# Substitutions in an antibody Fv against ribosomal protein uL18

The target is uL18, a protein of the large ribosomal subunit. Its binding site spans a helix, the loop that follows, and neighboring strands and loops.

Target sequence: MSITTPEQRRLKRRRRVRAKVRGTAERPRISVFRSNRGIAAQLVDDDAGRTLAAVQWTEPELRELKKAEQSTKAGELLAQRAKAAGIERAVFDRGGYQYHGRVKAFADGVREGGIAV

Starting Fv: VH: EVQLVQSGAEVKKPGSSVKVSCKASGGSFRDSRISWVRQAPGQGLEWMGAIVIYFDKANYAQKFQGRVTITADESTSTAYMELSSLRSEDTAVYYCARGLIFALYFDYWGQGTLVTVSS VL: NFMLTQPHSVSESPGKTVTISCTRSSGSITFTGVQWYQQRPGSAPTTVIYENSKRPSGVPDRFSGSIDSSSNSASLTISGLKTEDEADYYCQSFDGSTKSFIFGGGTKLTVL

The predicted pose of the binder on its target:
């Protein structure tokens, strides 16, 4: 008998989401990772198997922000990096996380930064 | 260890065009953004535009829109900048500069190509 | 495009410390990062600071970068000045609205 942990439940949800969400070069996938310490994300071209842009909460621009603001600003920073890479739109992969709180704030920041999600 | 080697100096007449090459070696050309930055004598650096190799997509500063064309040949790891309808104020050193496509900075610069436009 | 404003020139003696400022005209300087490039006479630029405060391999730790969000400015600080530091210095940032790389006007550093 096994007891399903929160991380095991998230991984199962992530497999279901990944079956339905695929990034391309023209519309890459935003892959989100959330821990107790902060949020990280990357833009992924699944056809090429490549990360096109990334952001981590540990970056100096983000690390000193209050946690309420950090997720939104991380999203905005990812959008700036995406624009520099020539990306205008993306598909959001919430990574098995529910779409609220820090994950929603991050997605809102990406939109505020000018990437169509 | 990326190196960027540019084509040699050129002397051009007003109204003509110039095409400068920038050959990259080392690193991943496909994962690069190649920018073109010019510097008129005694003046500062001025970004003209870039090409993102992965997408084969160029964008240009508004000042140069319609006169500059930036292209790349992935098979030779070479980027090109063509500036048309040359005027005397286009006399400058033209640099290529590289960054990874997700970086907001340049990590490597070419040696520069002097283009002189004189009648 | 926003503008990045630098002093036209600065000078200081060998062994001393100099700070070169870079002020952004609109929008926050804090989010896209600020880079600093050194250009010695007759040479191509080289990167001495990227992402506000990071040094590429080979750049001595006497070069440092910082951001002051209250004045919307970045600073390049060079301590222990050497005559080889005599160069033009340019700050640079990214303007996401125009997808453009914006340079400051440049600062000529003279080491006397």
């Amino acid at each position: 008998m096994s007891i399903t942990t929160p991380e095991q439940r998230r991984l199962k949800r992530r497999r279901r989401v990944r079956a339905k969400v695929r990034g391309t070069a023209e519309r890459p996938r935003i892959s989100v990772f959330r821990s107790n310490r902060g949020i990280a994300a990357q833009l992924v071209d699944d056809d090429a198997g490549r990360t096109l842009a990334a952001v981590q909460w540990t970056e100096p621009e983000l690390r000193e922000l209050k946690k309420a603001e950090q997720s939104t600003k991380a999203g905005e920073l990812l959008a700036q990096r995406a624009k520099a890479a020539g990306i205008e739109r993306a598909v959001f992969d919430r990574g098995g996380y529910q779409y609220h709180g820090r994950v929603k704030a991050f997605a809102d920041g990406v939109r505020e930064g000018g990437i169509a999600v | 260890e990326v190196q960027l080697v540019q084509s040699g100096a050129e002397v051009k007449k007003p109204g003509s065009s110039v095409k400068v090459s920038c050959k990259a070696s080392g690193g991943s050309f496909r994962d690069s953004r190649i920018s073109w930055v010019r510097q008129a004598p005694g003046q500062g650096l001025e970004w003209m535009g870039a090409i993102v190799i992965y997408f084969d997509k160029a964008n240009y500063a508004q000042k140069f829109q319609g006169r500059v064309t930036i292209t790349a040949d992935e098979s030779t790891s070479t980027a090109y900048m063509e500036l048309s309808s040359l005027r005397s104020e286009d006399t400058a050193v033209y640099y290529c500069a590289r960054g990874l496509i997700f970086a907001l900075y340049f990590d490597y610069w070419g040696q520069g190509t002097l283009v002189t436009v004189s009648s | 495009n926003f503008m990045l404003t630098q002093p036209h020139s600065v000078s200081e003696s060998p062994g001393k410390t100099v700070t070169i400022s870079c002020t952004r005209s609109s929008g926050s300087i804090t989010f896209t990062g600020v880079q600093w490039y050194q250009q010695r006479p007759g040479s191509a630029p080289t990167t001495v600071i990227y992402e506000n405060s990071k040094r590429p391999s080979g750049v001595p730790d006497r070069f440092s970068g910082s951001i002051d969000s209250s004045s919307n400015s970045a600073s390049l600080t060079i301590s222990g000045l050497k005559t080889e530091d005599e160069a033009d210095y340019y700050c640079q940032s990214f303007d996401g609205s125009t997808k453009s790389f914006i340079f400051g006007g440049g600062t000529k550093l003279t080491v006397l």

Binder residues carry the prefix H: (heavy chain) or L: (light chain), and target residues carry none. Numbering is sequential along each chain, without an antibody numbering scheme. All structures and binding effects are computed estimates, untested by experiment.

Initially, the binder's loops surround the helix end at Ala84 and Ala85, with salt bridges from H:Asp31 to Arg50 and from H:Lys57 and L:Lys99 to Glu88. Each trial is compared with the baseline, the best design so far.

1. Methionine in place of H:Ile101, in CDR-H3, is predicted to benefit binding. Isoleucine rests against Ala85 and shares a backbone hydrogen bond with it, whereas methionine only grazes the target. However, neighboring H:Phe102 gains contact with Arg81, Ala82 and Ala85, suggesting that an unbranched side chain lets the loop settle differently. Methionine joins the baseline.

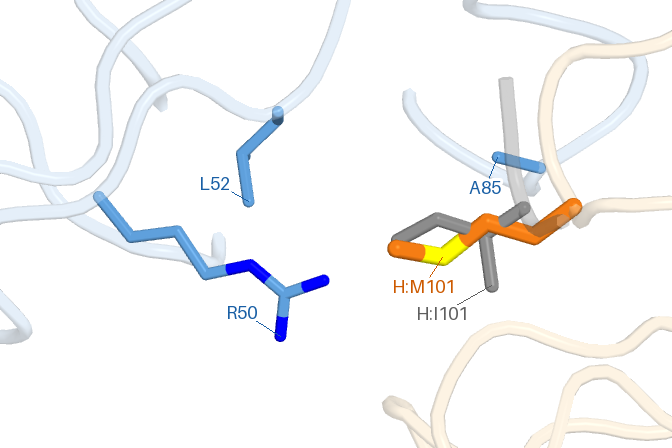
Methionine (orange) in place of H:Ile101 (gray), with target residues Arg50, Leu52 and Ala85 in blue. Only one of the repeated predictions is pictured each time, with dashes for its possible hydrogen bonds; some don't hold up in repeat predictions, and the text doesn't count them.

2. Aspartate in place of H:Val52, in CDR-H2, seems highly unfavorable to modeled binding. Valine lies against Ala85, but the variant cannot be placed reliably on the target. Burying a carboxylate beside alanine's methyl group would probably cost hydration without compensation. Valine stays.

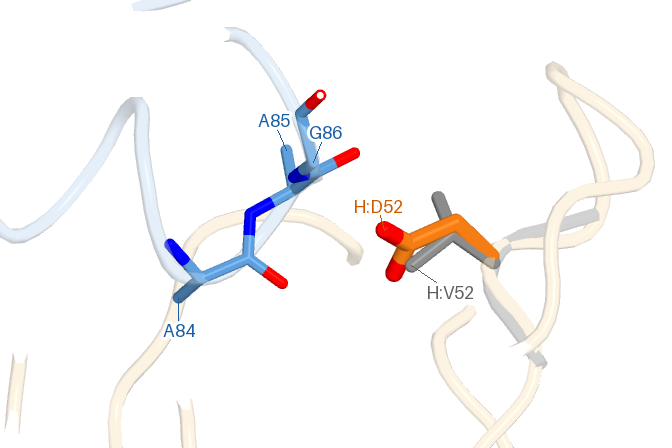
Aspartate in place of H:Val52, overlaid on the baseline pose with Ala84, Ala85 and Gly86.

3. With phenylalanine in place of H:Leu104, in CDR-H3, affinity is expected to increase. Leucine only brushes Gln80, Arg81 and Ala84, while phenylalanine packs against them, and H:Met101 gains a backbone hydrogen bond to Ala85. The larger ring appears to fill a gap along the helix, and it is carried forward.

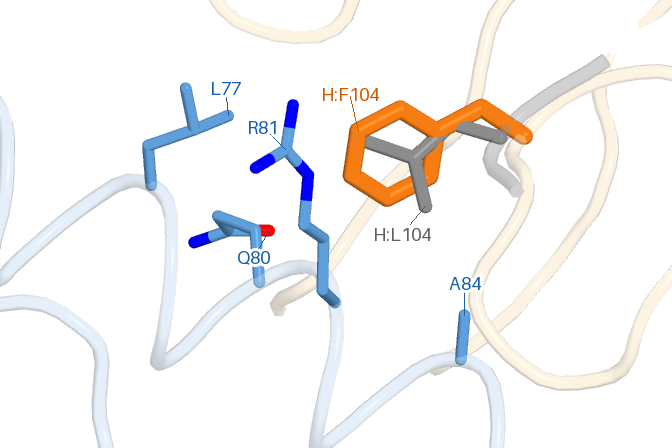
Phenylalanine in place of H:Leu104, with Leu77, Gln80, Arg81 and Ala84.

4. With tryptophan in place of H:Phe55, in CDR-H2, predicted binding is much weaker than for the baseline. Both rings touch Ala25 and Ile87, but tryptophan loses Ala85, and H:Lys57 no longer packs against Gly86. The indole may be too bulky here, and it is rejected.

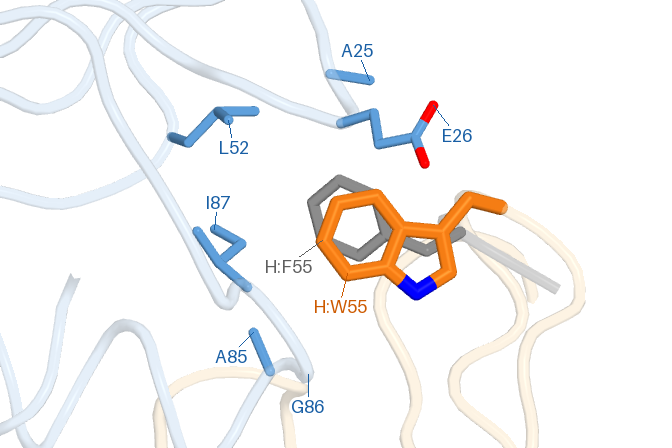
Tryptophan in place of H:Phe55, with Ala25, Ala85, Gly86 and Ile87.

5. Put tyrosine in place of H:Arg33, in CDR-H1, and the Fv ends up a far weaker predicted binder. Arginine lies against Ala84 and hydrogen-bonds to its backbone. Tyrosine makes no lasting contact, and H:Met101 loses its packing against Ala85. A rigid ring probably cannot reproduce arginine's flexible reach, and arginine remains.

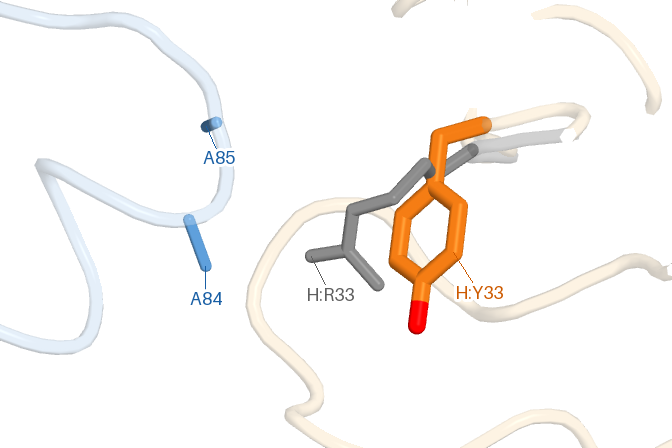
Tyrosine in place of H:Arg33, with Ala84 and Ala85.

6. With tyrosine in place of L:Phe94, in CDR-L3, computed binding comes out much weaker. The ring keeps Ala84 but loses Lys83. The hydrogen bond from H:Met101 to Ala85 also disappears, as does the contact between L:Phe31 and Lys73. Accommodating the added hydroxyl may shift both chains. The baseline stands.

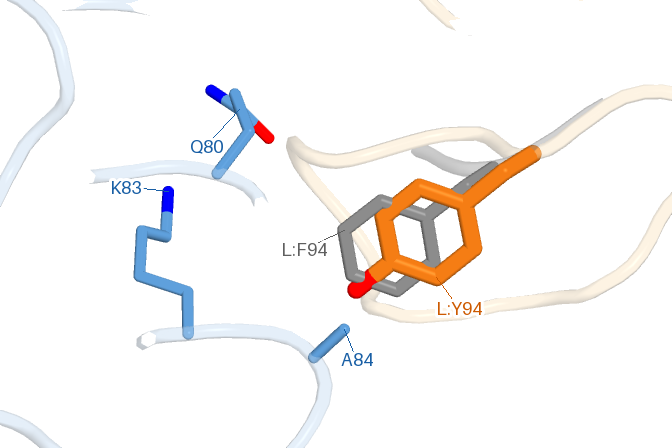
Tyrosine in place of L:Phe94, with Gln80, Lys83 and Ala84.

7. Phenylalanine in place of H:Tyr54 and asparagine in place of H:Lys57, both in CDR-H2, are together predicted to be highly detrimental. Tyrosine hydrogen-bonds to Asp45 and touches Arg50 and Leu52, while lysine bonds to the Gly86 backbone and pairs with Glu88. The variant has no dependable pose and is discarded. Losing the hydroxyl, the charge or both could be responsible.

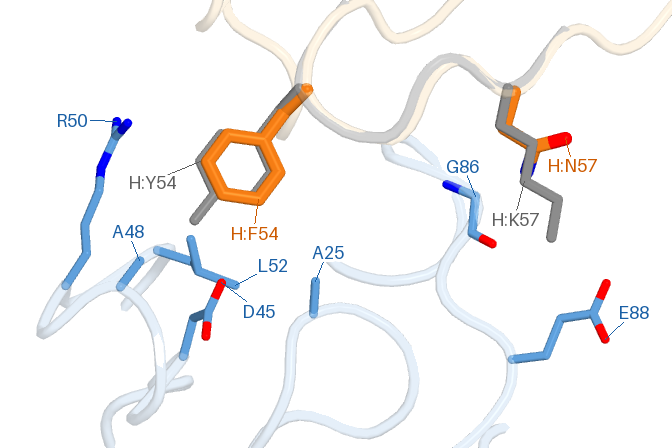
Phenylalanine in place of H:Tyr54 and asparagine in place of H:Lys57, overlaid on the baseline pose with Asp45, Gly86 and Glu88.

8. Aspartate in place of L:Asn52, in CDR-L2, seems unfavorable to modeled binding. Neither residue touches the target consistently, so the contacts do not explain the cost. Asparagine is retained.

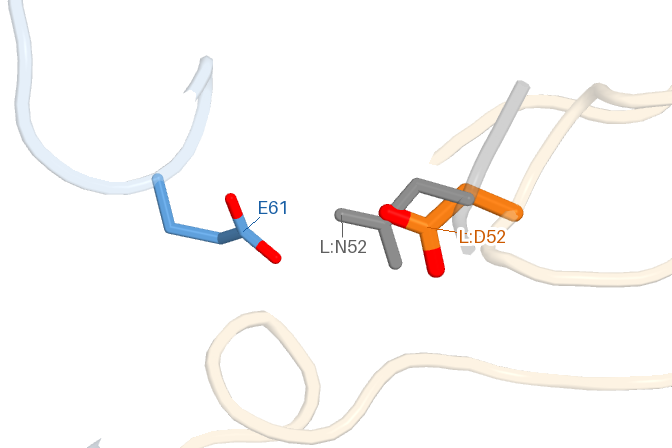
Aspartate in place of L:Asn52, with Glu61.

9. With aspartate in place of H:Arg30, in CDR-H1, and valine in place of L:Phe94, affinity is expected to fall sharply. No reliable pose emerges. Aspartate could relieve repulsion between H:Arg30 and the target's Arg50, while valine removes the ring covering Lys83 and Ala84. Their effects cannot be separated, and neither is kept.

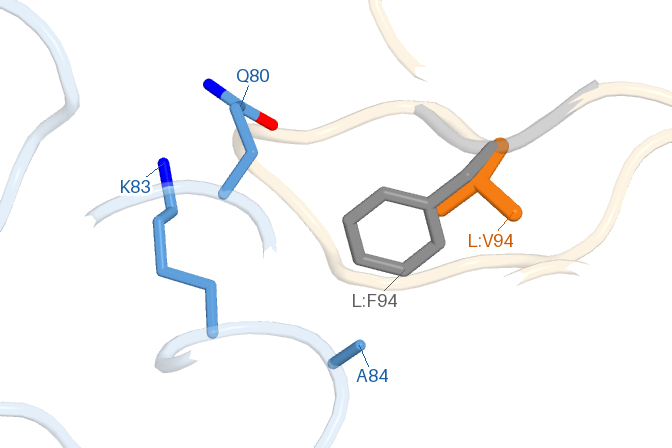
Valine in place of L:Phe94, overlaid on the baseline pose with Gln80, Lys83 and Ala84.

10. With leucine in place of H:Val52, predicted binding is far weaker. Leucine still meets Ala85, and H:Met101 gains contact with the target's Leu52, but H:Lys57 loses its Gly86 packing and Glu88 salt bridge. Together with trial 2, this suggests a position that needs to be both small and nonpolar. Valine stays.

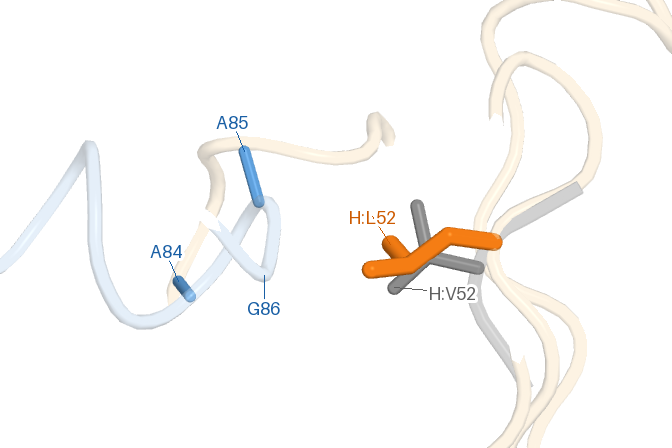
Leucine in place of H:Val52, with Ala84, Ala85 and Gly86.

11. Put glutamine in place of H:Phe102 and valine in place of H:Ala103, both in CDR-H3, and the Fv is predicted to bind much like the baseline. Phenylalanine contacts Leu43, Leu52, Ala53, Arg81, Ala82, Ala85 and Ile87, of which glutamine keeps only Ala53. Valine, like alanine, just skims Ala84, while H:Met101 gains Leu52. Either the ring contributes less than its contacts imply or other changes compensate. The pair is not adopted.

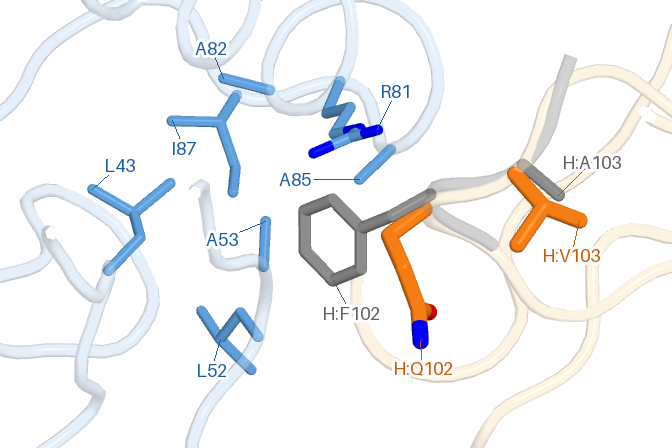
Glutamine in place of H:Phe102 and valine in place of H:Ala103, with Leu52, Ala53, Arg81 and Ala85.

12. With isoleucine in place of H:Met101, computed binding comes out weaker. Both residues pack against Ala85 and form the same backbone hydrogen bond, so the contacts leave the difference unexplained. The result agrees with trial 1, and methionine remains.

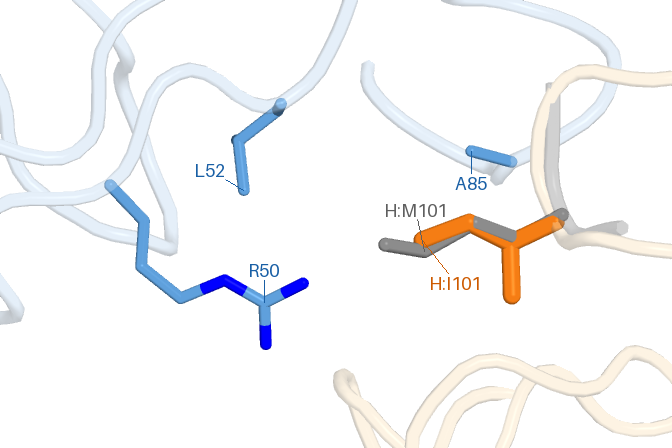
Isoleucine in place of H:Met101, with Arg50, Leu52 and Ala85.

13. Serine in place of L:Phe31, in CDR-L1, is predicted to be about neutral for binding. Phenylalanine lies across Lys73, Glu76, Leu77 and Gln80, whereas serine scarcely reaches Leu77 and Gln80. Covering this largely polar stretch of helix may bring little net benefit. The baseline is unchanged.

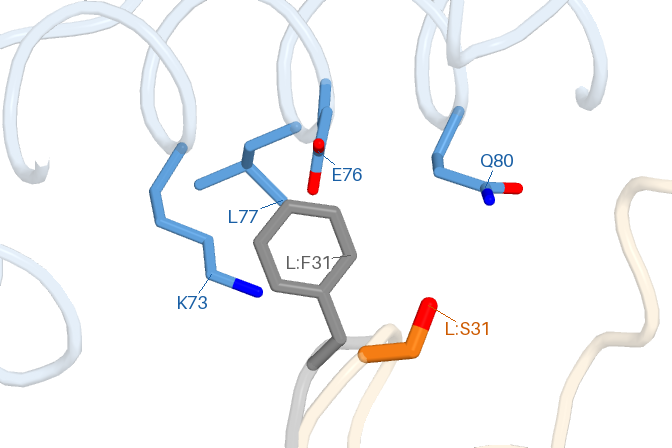
Serine in place of L:Phe31, with Lys73, Glu76, Leu77 and Gln80.

14. Valine in place of H:Phe55 and glutamate in place of H:Phe102 together seem favorable to modeled binding. Valine trades Ala25, Ala85 and Ile87 for Gly86, and glutamate retains only Ala53. H:Tyr54 gains packing against Ala25 and Asp45, while H:Lys57 leaves Gly86 and Glu88 and pairs with Glu26. Removing the rings may let CDR-H2 reseat, although neither substitution can be credited alone. Both are kept.

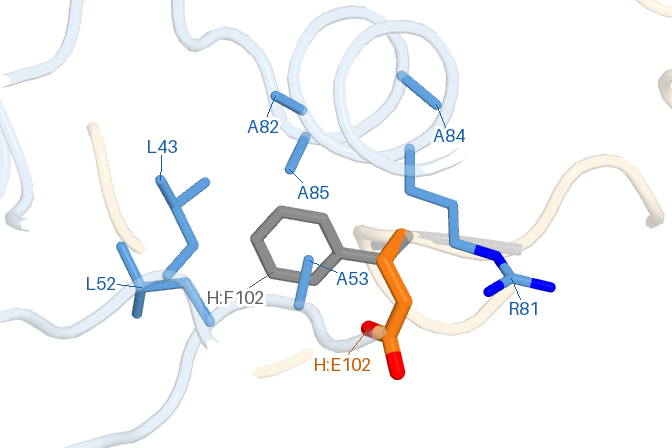
Glutamate in place of H:Phe102, with Leu43, Leu52, Ala53 and Arg81.

The best design combines H:Val55, H:Met101, H:Glu102 and H:Phe104. Its interface is modeled with confidence, and its predicted binding is far better than that of the starting Fv.

Final Fv: VH: EVQLVQSGAEVKKPGSSVKVSCKASGGSFRDSRISWVRQAPGQGLEWMGAIVIYVDKANYAQKFQGRVTITADESTSTAYMELSSLRSEDTAVYYCARGLMEAFYFDYWGQGTLVTVSS VL: NFMLTQPHSVSESPGKTVTISCTRSSGSITFTGVQWYQQRPGSAPTTVIYENSKRPSGVPDRFSGSIDSSSNSASLTISGLKTEDEADYYCQSFDGSTKSFIFGGGTKLTVL

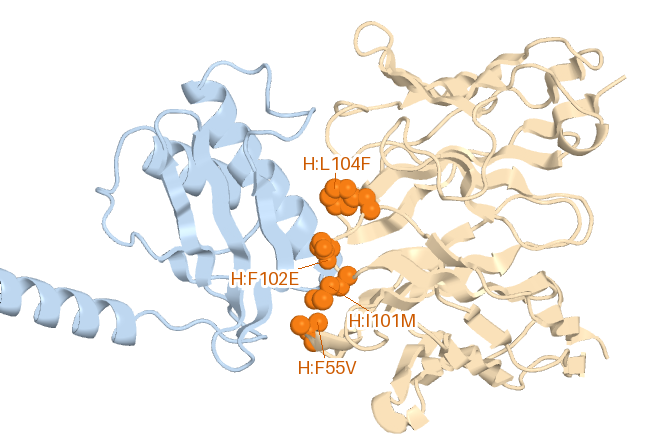
The final complex, with the target pale blue, the binder pale orange and side chains that differ from the start as orange spheres.

Against this target, the predictions favor a close fit around the helix from Gln80 to Ala85. That means phenylalanines at H:104 and L:94, compact valine at H:52, and methionine at H:101, whose backbone bonds to Ala85. Arginine is preferred to tyrosine at H:33, although its Ala84 bond is not evident in the final complex. Around this core, H:Tyr54 hydrogen-bonds to Asp45, and H:Asp31, H:Lys57 and L:Lys99 meet opposite charges, though no trial isolates these polar contacts.

Aromatic rings appear dispensable at L:31 and, in the combinations tried, at H:55 and H:102. The predictions argue against aspartate or leucine at H:52, tryptophan at H:55, a hydroxyl on the L:94 ring, aspartate at L:52, and removing the H:Tyr54 hydroxyl together with the H:Lys57 charge.